# A helical minibinder for V-type ATP synthase subunit E

The site on V-type ATP synthase subunit E posed a familiar chemical problem: covering an extended, largely hydrophobic surface while accommodating the charged and polar side chains scattered along it. All structures and binding effects described here were computed rather than measured, and may be mistaken.

The target sequence, possibly one domain of the protein: MGKSTVADTVIEDARKIAKEYSEQLEEKKKSKLHDVENAVDKLKIKKQDYLKEKTSLLARTEASRTNLEIKRKRLRMEQEVLEEIFTITKTKLENIEAKKREIILKKLISVAELEYIFSNKNDEKYARKLVGEKYKGNINTIGGISTGDPTGKIKEDFTFEALLNYVFENNLKEIRDILFGEAEYGFKCSIL

The starting binder: MDEEERRELIDEAADAIEKAIIFFLIHLLESGDDRGSPLRAIRRRLLSSFRAMRERLRARARS

The two are predicted to dock like this:
Amino acid sequence: MGKSTVADTVIEDARKIAKEYSEQLEEKKKSKLHDVENAVDKLKIKKQDYLKEKTSLLARTEASRTNLEIKRKRLRMEQEVLEEIFTITKTKLENIEAKKREIILKKLISVAELEYIFSNKNDEKYARKLVGEKYKGNINTIGGISTGDPTGKIKEDFTFEALLNYVFENNLKEIRDILFGEAEYGFKCSIL
Amino acid sequence: MDEEERRELIDEAADAIEKAIIFFLIHLLESGDDRGSPLRAIRRRLLSSFRAMRERLRARARS
Repeated sequence: MGKSTVADTVIEDARKIAKEYSEQLEEKKKSKLHDVENAVDKLKIKKQDYLKEKTSLLARTEASRTNLEIKRKRLRMEQEVLEEIFTITKTKLENIEAKKREIILKKLISVAELEYIFSNKNDEKYARKLVGEKYKGNINTIGGISTGDPTGKIKEDFTFEALLNYVFENNLKEIRDILFGEAEYGFKCSIL
Repeated sequence: MDEEERRELIDEAADAIEKAIIFFLIHLLESGDDRGSPLRAIRRRLLSSFRAMRERLRARARS
């Protein structure tokens, strides 16, 4: 009669316990591997989202930079046109016919409050005819007059250059809007 | 804008500015007032001339 001895029972129990521990270790190993795989997947997704976000930002930044470059080129071209208009207008003012230039000089002298009168060389003869000894010399101007007091500390500038600059500076926005058209609703209704 | 159109714009604009300045200078004391500053009168004349010029250029471009 083959009997299970007490020793056989102890050995069988030990094998059962060892098998249970082995299975627990395999489940722990499988669980840890799964955790590592999930962490790697999360990191991969996070990296992919980061790259997607950076790529989108780069595309928007590049489009914005390109739009700014186009705007800068347009503004530069507009500035060049305005500078040419200014230069040609200076030449037209310098070449005003003598009769009109004399009328203008007479008007400027009549509103001058300071005692001394200055003009360009071309206008000296007529200016001396009008003001006599108040004419104190030539200045480098395309036309018009400059005035001064006897001390030389107070001066007024009624030259054509000063007037042309004044017209441009005070009307630049409106001139741009009319000539180039993009800002026609940019008129401020300050009149309202 | 082609070069011919650009040159015409520049020449007409310069002419308008010159004429507005000459008008202001000639009427400096006589104007009395257009119910406003002489500068307001020069601005009005200048802007009216520019608008007429731009309309002529636009009409030419459509043809």

The 63-residue binder had two helices joined by a loop. A script chose the substitutions, making each variant from the best design so far, against which it was then judged. Below, residues numbered up to 63 belong to the binder and higher numbers to the target.

## The nonpolar faces of the helices

Arg6Tyr + Ile17Ser + Phe50Gln was predicted to weaken binding greatly and yielded no reliable pose. Arg6 had formed a salt bridge with target Glu84, Ile17 had rested against Thr89 and Phe168, and Phe50 had covered Ile175, Ile178 and Leu179. Removing a charge and making two hydrophobic anchors polar could each have contributed.

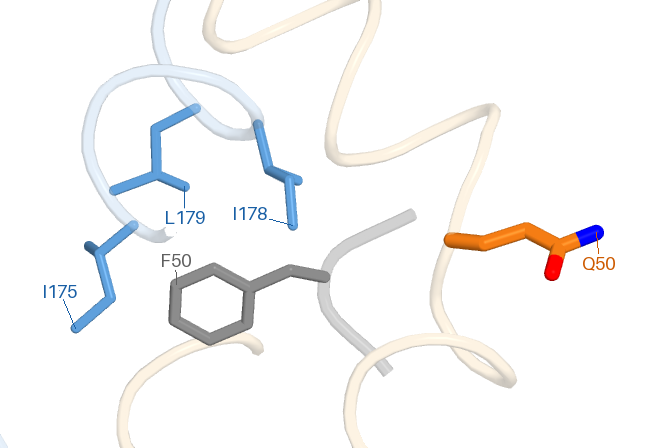
Phe50Gln laid onto the earlier pose near Ile175, Ile178 and Leu179, with the old side chain gray, the new one orange and target residues blue. Each close-up shows one of several predicted models, with close polar atoms joined by dashes; some don't hold up in repeat predictions, and the text doesn't count them.

Ile10Met + Ala14Val + Glu18Gln was also predicted to weaken binding sharply, leaving the placement uncertain. The original residues had lined the target helix from Val81 to Leu93. Branched valine may have crowded the space that Ala14 occupied beside Ile88, Thr89 and Lys92, though its effect was not isolated.

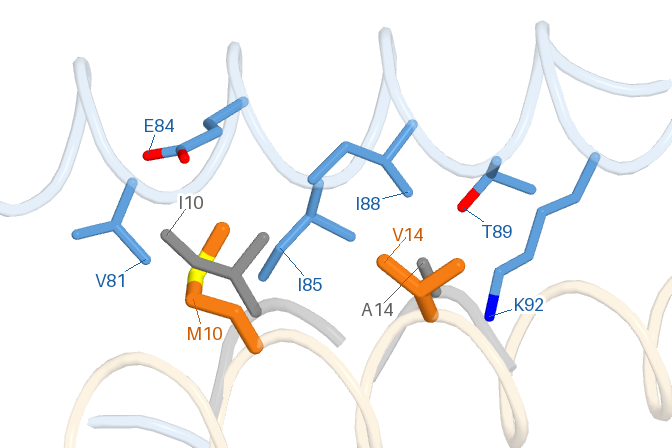
Ile10Met and Ala14Val with target Val81, Glu84, Ile85, Ile88, Thr89 and Lys92.

Ile10Tyr + Ala13Val + Arg43Tyr left predicted binding about the same and was not kept. Tyr10 reached target Leu179 instead of Ile88, while Val13 and Tyr43 only grazed the surface. Salt bridges to Glu84 and Glu174 disappeared, perhaps offset by gains that included a new bridge from Asp11 to Lys92.

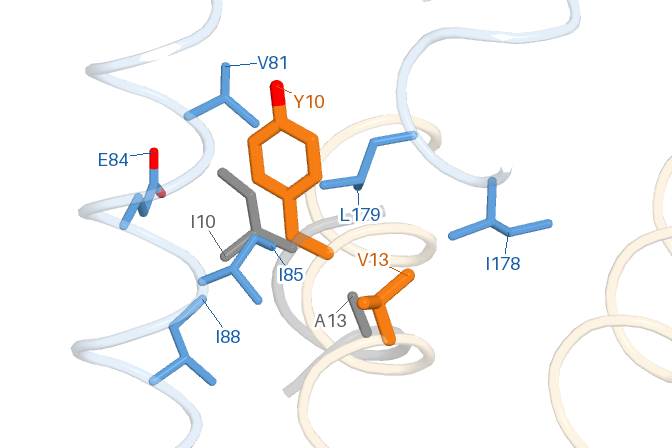
Ile10Tyr and Ala13Val with target Val81, Glu84, Ile85, Ile88, Ile178 and Leu179.

## The first helix and its edges

Glu18Asp + Phe24Tyr + Leu28Glu was predicted to strengthen binding and became the best design so far. The shorter Asp18 stayed against target Lys92 but left Leu93, Glu28 gave up Val111, and neither ring at position 24 made a lasting contact. These changes did not explain the gain. It may have been indirect, since Ile26 now reached Lys100 and Ile104 and hydrogen-bonded through its backbone to Lys107.

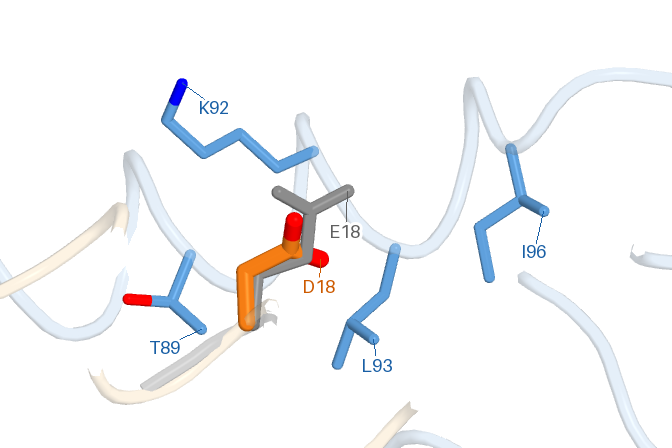
Glu18Asp with target Thr89, Lys92, Leu93 and Ile96.

A large weakening was predicted for Arg6His + Ile26Thr + Leu46Asn. His6 lost the bridge to target Glu84, Thr26 lost Lys100 and Lys107, and Asn46 skimmed Val167 and Asn171 where leucine had met Ile175. Arg43 also lost its bridge to Glu174. The smaller, more polar replacements probably covered the hydrophobic surface less well.

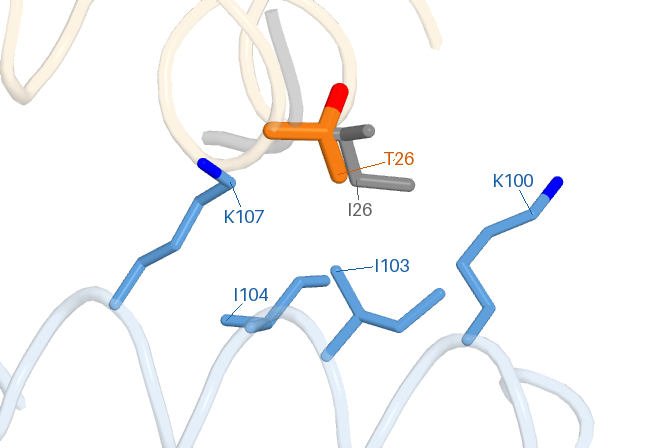
Ile26Thr with target Lys100, Ile103, Ile104 and Lys107.

## The polar patch facing the second helix

Leu9Glu + Ile42Met + Arg43Tyr was predicted to weaken binding. Glu9 abandoned target Leu179, a poor partner for a carboxylate, while Met42 preserved the Val167 contact. Tyr43 touched Asn171 but lost arginine's hydrogen bond there and its bridge to Glu174. Because Arg43Tyr had been tolerated in another combination, the loss at position 9 may have mattered more.

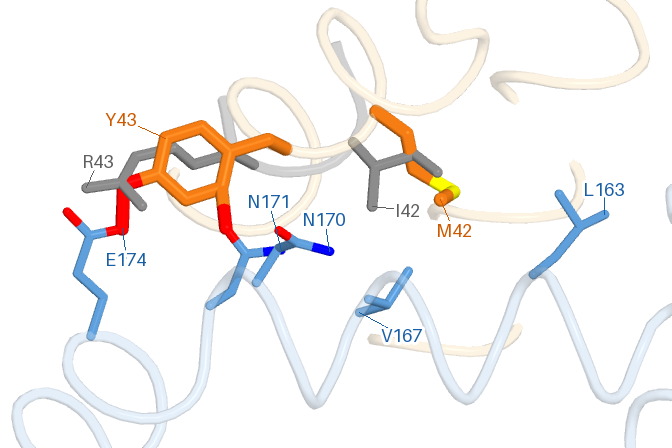
Arg43Tyr and Ile42Met with target Leu163, Val167, Asn170, Asn171 and Glu174.

With Asp11Met + Ile22Phe + Arg43His, binding was predicted to weaken severely. Met11 settled against target Ile88, and His43 kept the Asn171 hydrogen bond without the Glu174 bridge. Phe22 left Ile96 for Lys100 and Ile104, both of which Ile26 lost, and Leu25 lost Phe160. The larger ring may have displaced its neighbors.

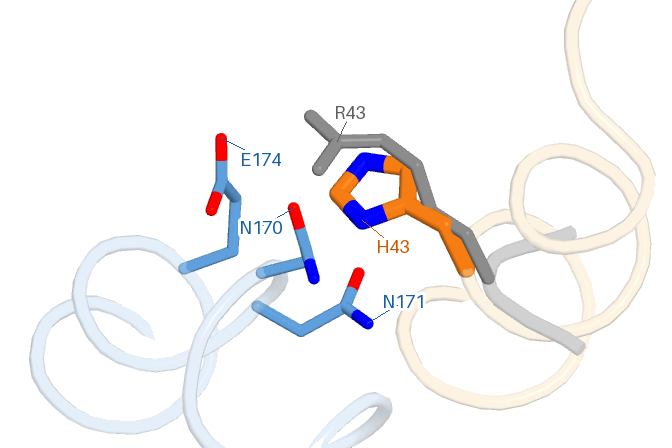
Arg43His with target Asn170, Asn171 and Glu174.

## Hydrophobic patches and flanking charges

Arg6His + Leu25Lys was predicted to weaken binding drastically, and no dependable pose emerged. Leu25 had nestled among target Ile104, Phe160 and Leu163, where burying a lysine charge would probably be costly. Arg6, with its bridge to Glu84, was removed at the same time.

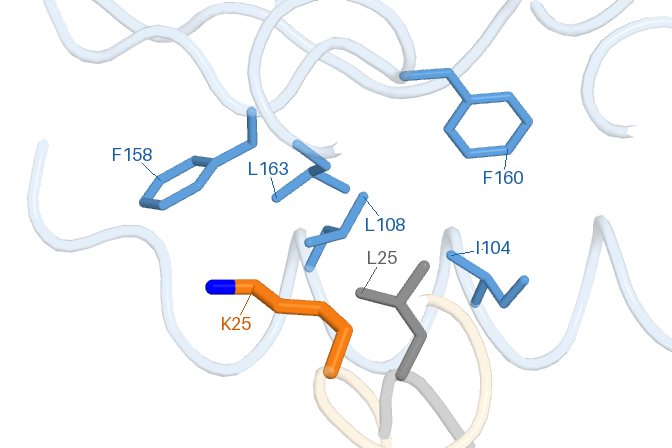
Leu25Lys with target Ile104, Leu108, Phe158, Phe160 and Leu163.

For Arg6Val + Ile10Ala + Glu30Met, the prediction was again much weaker binding, without a trustworthy placement. The substitutions removed the charges that had paired Arg6 with target Glu84 and Glu30 with Lys107, and shrank the side chain over Val81 and Ile85. Their separate costs could not be resolved.

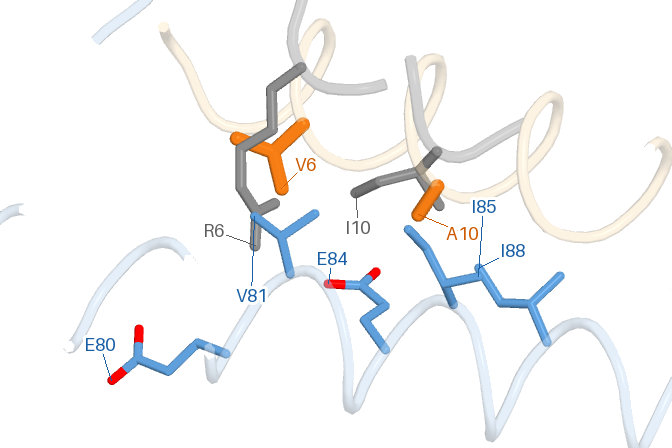
Ile10Ala and Arg6Val with target Glu80, Val81, Glu84, Ile85 and Ile88.

Ile17His + Glu30Trp + Ile42Glu was predicted to weaken binding greatly, and its position too was uncertain. Polar groups replaced the isoleucines that had faced target Phe168 and Val167, probably making burial harder. Tryptophan also could not reproduce the salt bridge from Glu30 to Lys107.

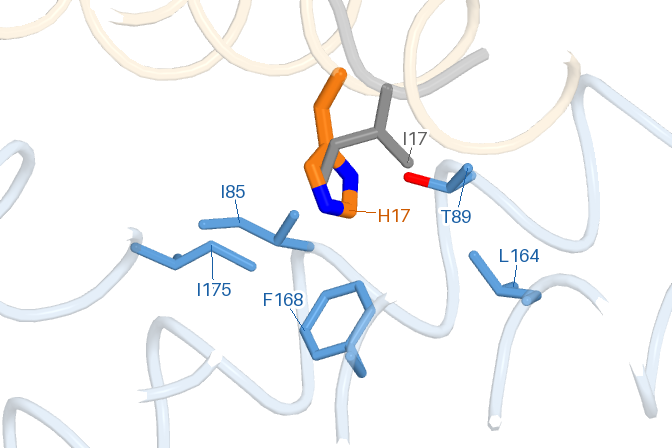
Ile17His laid onto the earlier pose near target Ile85, Thr89, Leu164, Phe168 and Ile175.

Leu25Phe + Ile42Val + Leu46Phe brought a steep predicted weakening. Phe25 exchanged target Phe160 for Leu108, and Phe46 reached Val167, which the shorter Val42 had vacated. Meanwhile Ile21 lost Leu163 and Leu164, and Ile26 lost Ile103. All three replacements were nonpolar, suggesting that shape mattered as well as hydrophobicity.

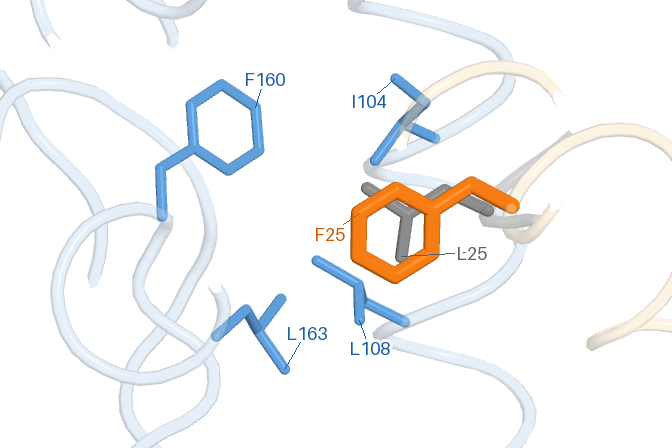
Leu25Phe with target Ile104, Leu108, Phe160 and Leu163.

## The connecting loop and the ends of the helices

Leu39Asn + Phe50Met was predicted to strengthen binding, and both substitutions were carried forward. Asn39 stayed beside target Tyr166 and Asn170, trading Val167 for a hydrogen bond to Asn171, a plausible match of amide with amide. Flexible Met50 retained Ile175, Ile178 and Leu179. Nearby, Arg51 gained Ile178 and Arg54 hydrogen-bonded to the Leu179 backbone. Neither substitution could be credited alone.

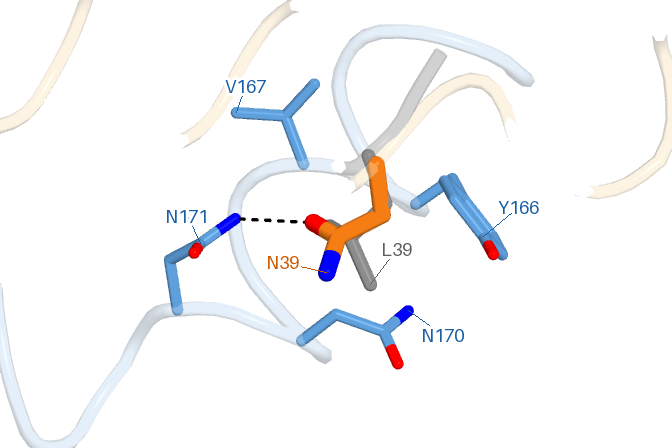
Leu39Asn with target Tyr166, Val167, Asn170 and Asn171.

Arg6Lys + Asp15Lys made little predicted difference and was not adopted. Lys6 kept target Val81 but lost the Glu84 bridge, while position 15 only brushed Lys92 before and after. That particular bridge therefore appeared dispensable, at least when position 6 remained long and positively charged.

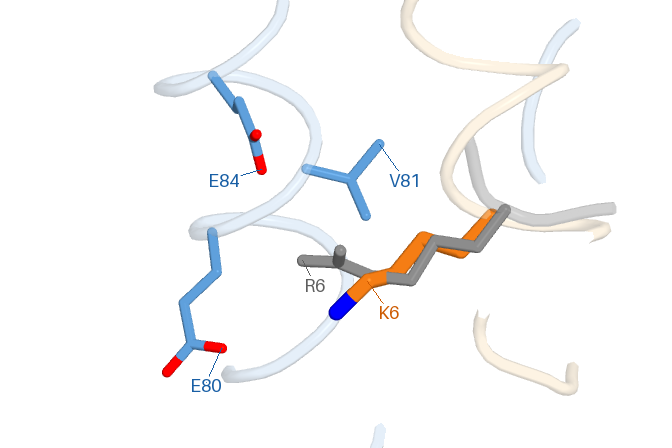
Arg6Lys with target Glu80, Val81 and Glu84.

Weaker binding was predicted for Asp33Gly + Arg35Phe + Leu47Tyr. Phe35 reached target Leu108, Phe158 and Leu163, where arginine had made no stable contact. However, Tyr47 lost Glu174, and Ile42, Arg43 and Arg51 each lost a contact. Gly33, like the aspartate before it, had no persistent partner, but may have loosened the loop.

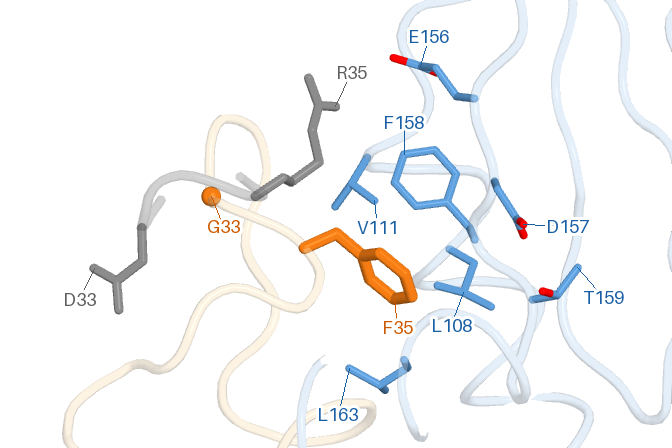
Arg35Phe and Asp33Gly near target Leu108, Val111, Phe158 and Leu163.

Ile10Ser + Arg35Phe + Arg54Lys was predicted to strengthen binding and became the best design so far. Ser10 exchanged nonpolar contacts for a hydrogen bond to target Glu84, while Lys54 preserved arginine's contacts with Ile178 and Leu179. Phe35 lay against Leu108, Phe158, Ala162 and Leu163. Elsewhere, Arg6 gained a bridge to Glu80 and Asp15 one to Lys92, though Ile21 lost Leu163 and Leu164. Burying the ring plausibly helped, but its mixed outcomes suggested a dependence on the accompanying substitutions.

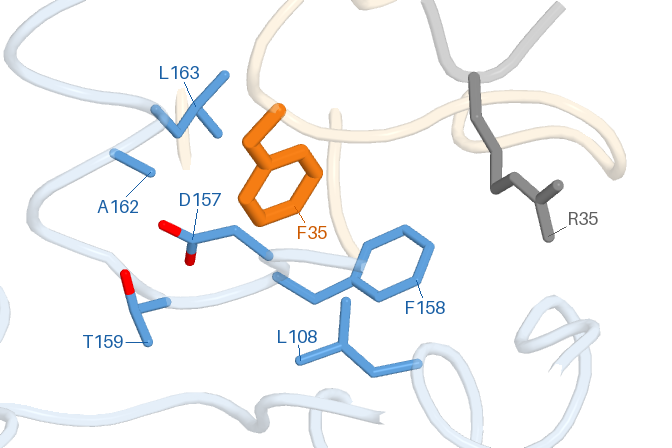
Arg35Phe, with the old binder laid onto the new pose, near target Leu108, Phe158, Ala162 and Leu163.

Ala13Pro + Ile21Leu + Asp34Glu was predicted to weaken binding greatly and gave no credible pose. Ala13 had touched target Ile85, Ile21 had met Leu93, and Asp34 had only skirted Phe158. Proline lacks a backbone amide hydrogen and may have disrupted the first helix, although the two conservative changes could not be excluded.

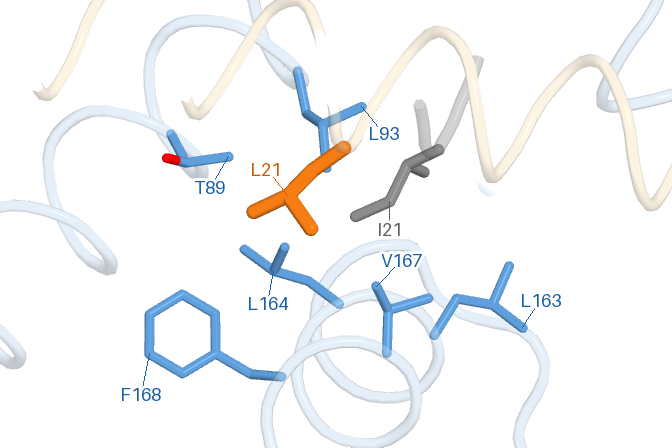
Ile21Leu with target Thr89, Leu93, Leu163, Leu164, Val167 and Phe168.

## The whole interface

The best design overall carried Ile10Ser + Glu18Asp + Phe24Tyr + Leu28Glu + Arg35Phe + Leu39Asn + Phe50Met + Arg54Lys. It was predicted to bind far more strongly than the start, with a confidently modelled interface.

Its sequence: MDEEERRELSDEAADAIDKAIIFYLIHELESGDDFGSPNRAIRRRLLSSMRAMKERLRARARS

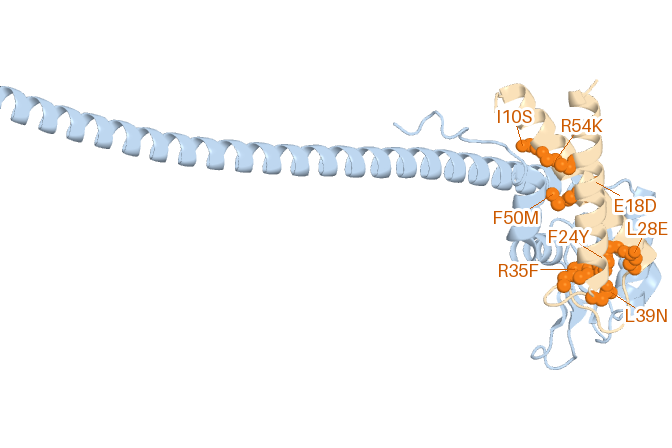
The final complex, with the target pale blue, the binder pale orange and side chains differing from the start as orange spheres.

The predictions favored a hydrophobic core of well-fitted side chains. On the binder's first helix, Leu9 met target Leu179, Ile17 met Phe168, Ile21 and Ile22 met Leu93 and Ile96, and Leu25 and Ile26 covered the patch around Ile104, with small alanines at 13 and 14. On the second, Leu46 and Met50 covered the region around Ile175. In suitable company, an aromatic ring at loop position 35 extended this core toward Phe158.

At the rim, the favored design used complementary polar groups: Arg6 toward target Glu80 and Glu84, Ser10 toward Glu84, Asp15 toward Lys92, Arg43 toward Asn171 and Glu174, and Lys54 toward the Leu179 backbone. Positions 10 and 39 could be polar, and the bridges from 6 and 43 could each be lost in some combinations.

With the caveat that substitutions always came in groups, the predictions argued against polar or charged residues at 9, 17, 25, 26, 42, 46 and 50, added aromatic bulk at 22, 25 and 46, loss of the positive side chain at 6, and proline within the first helix.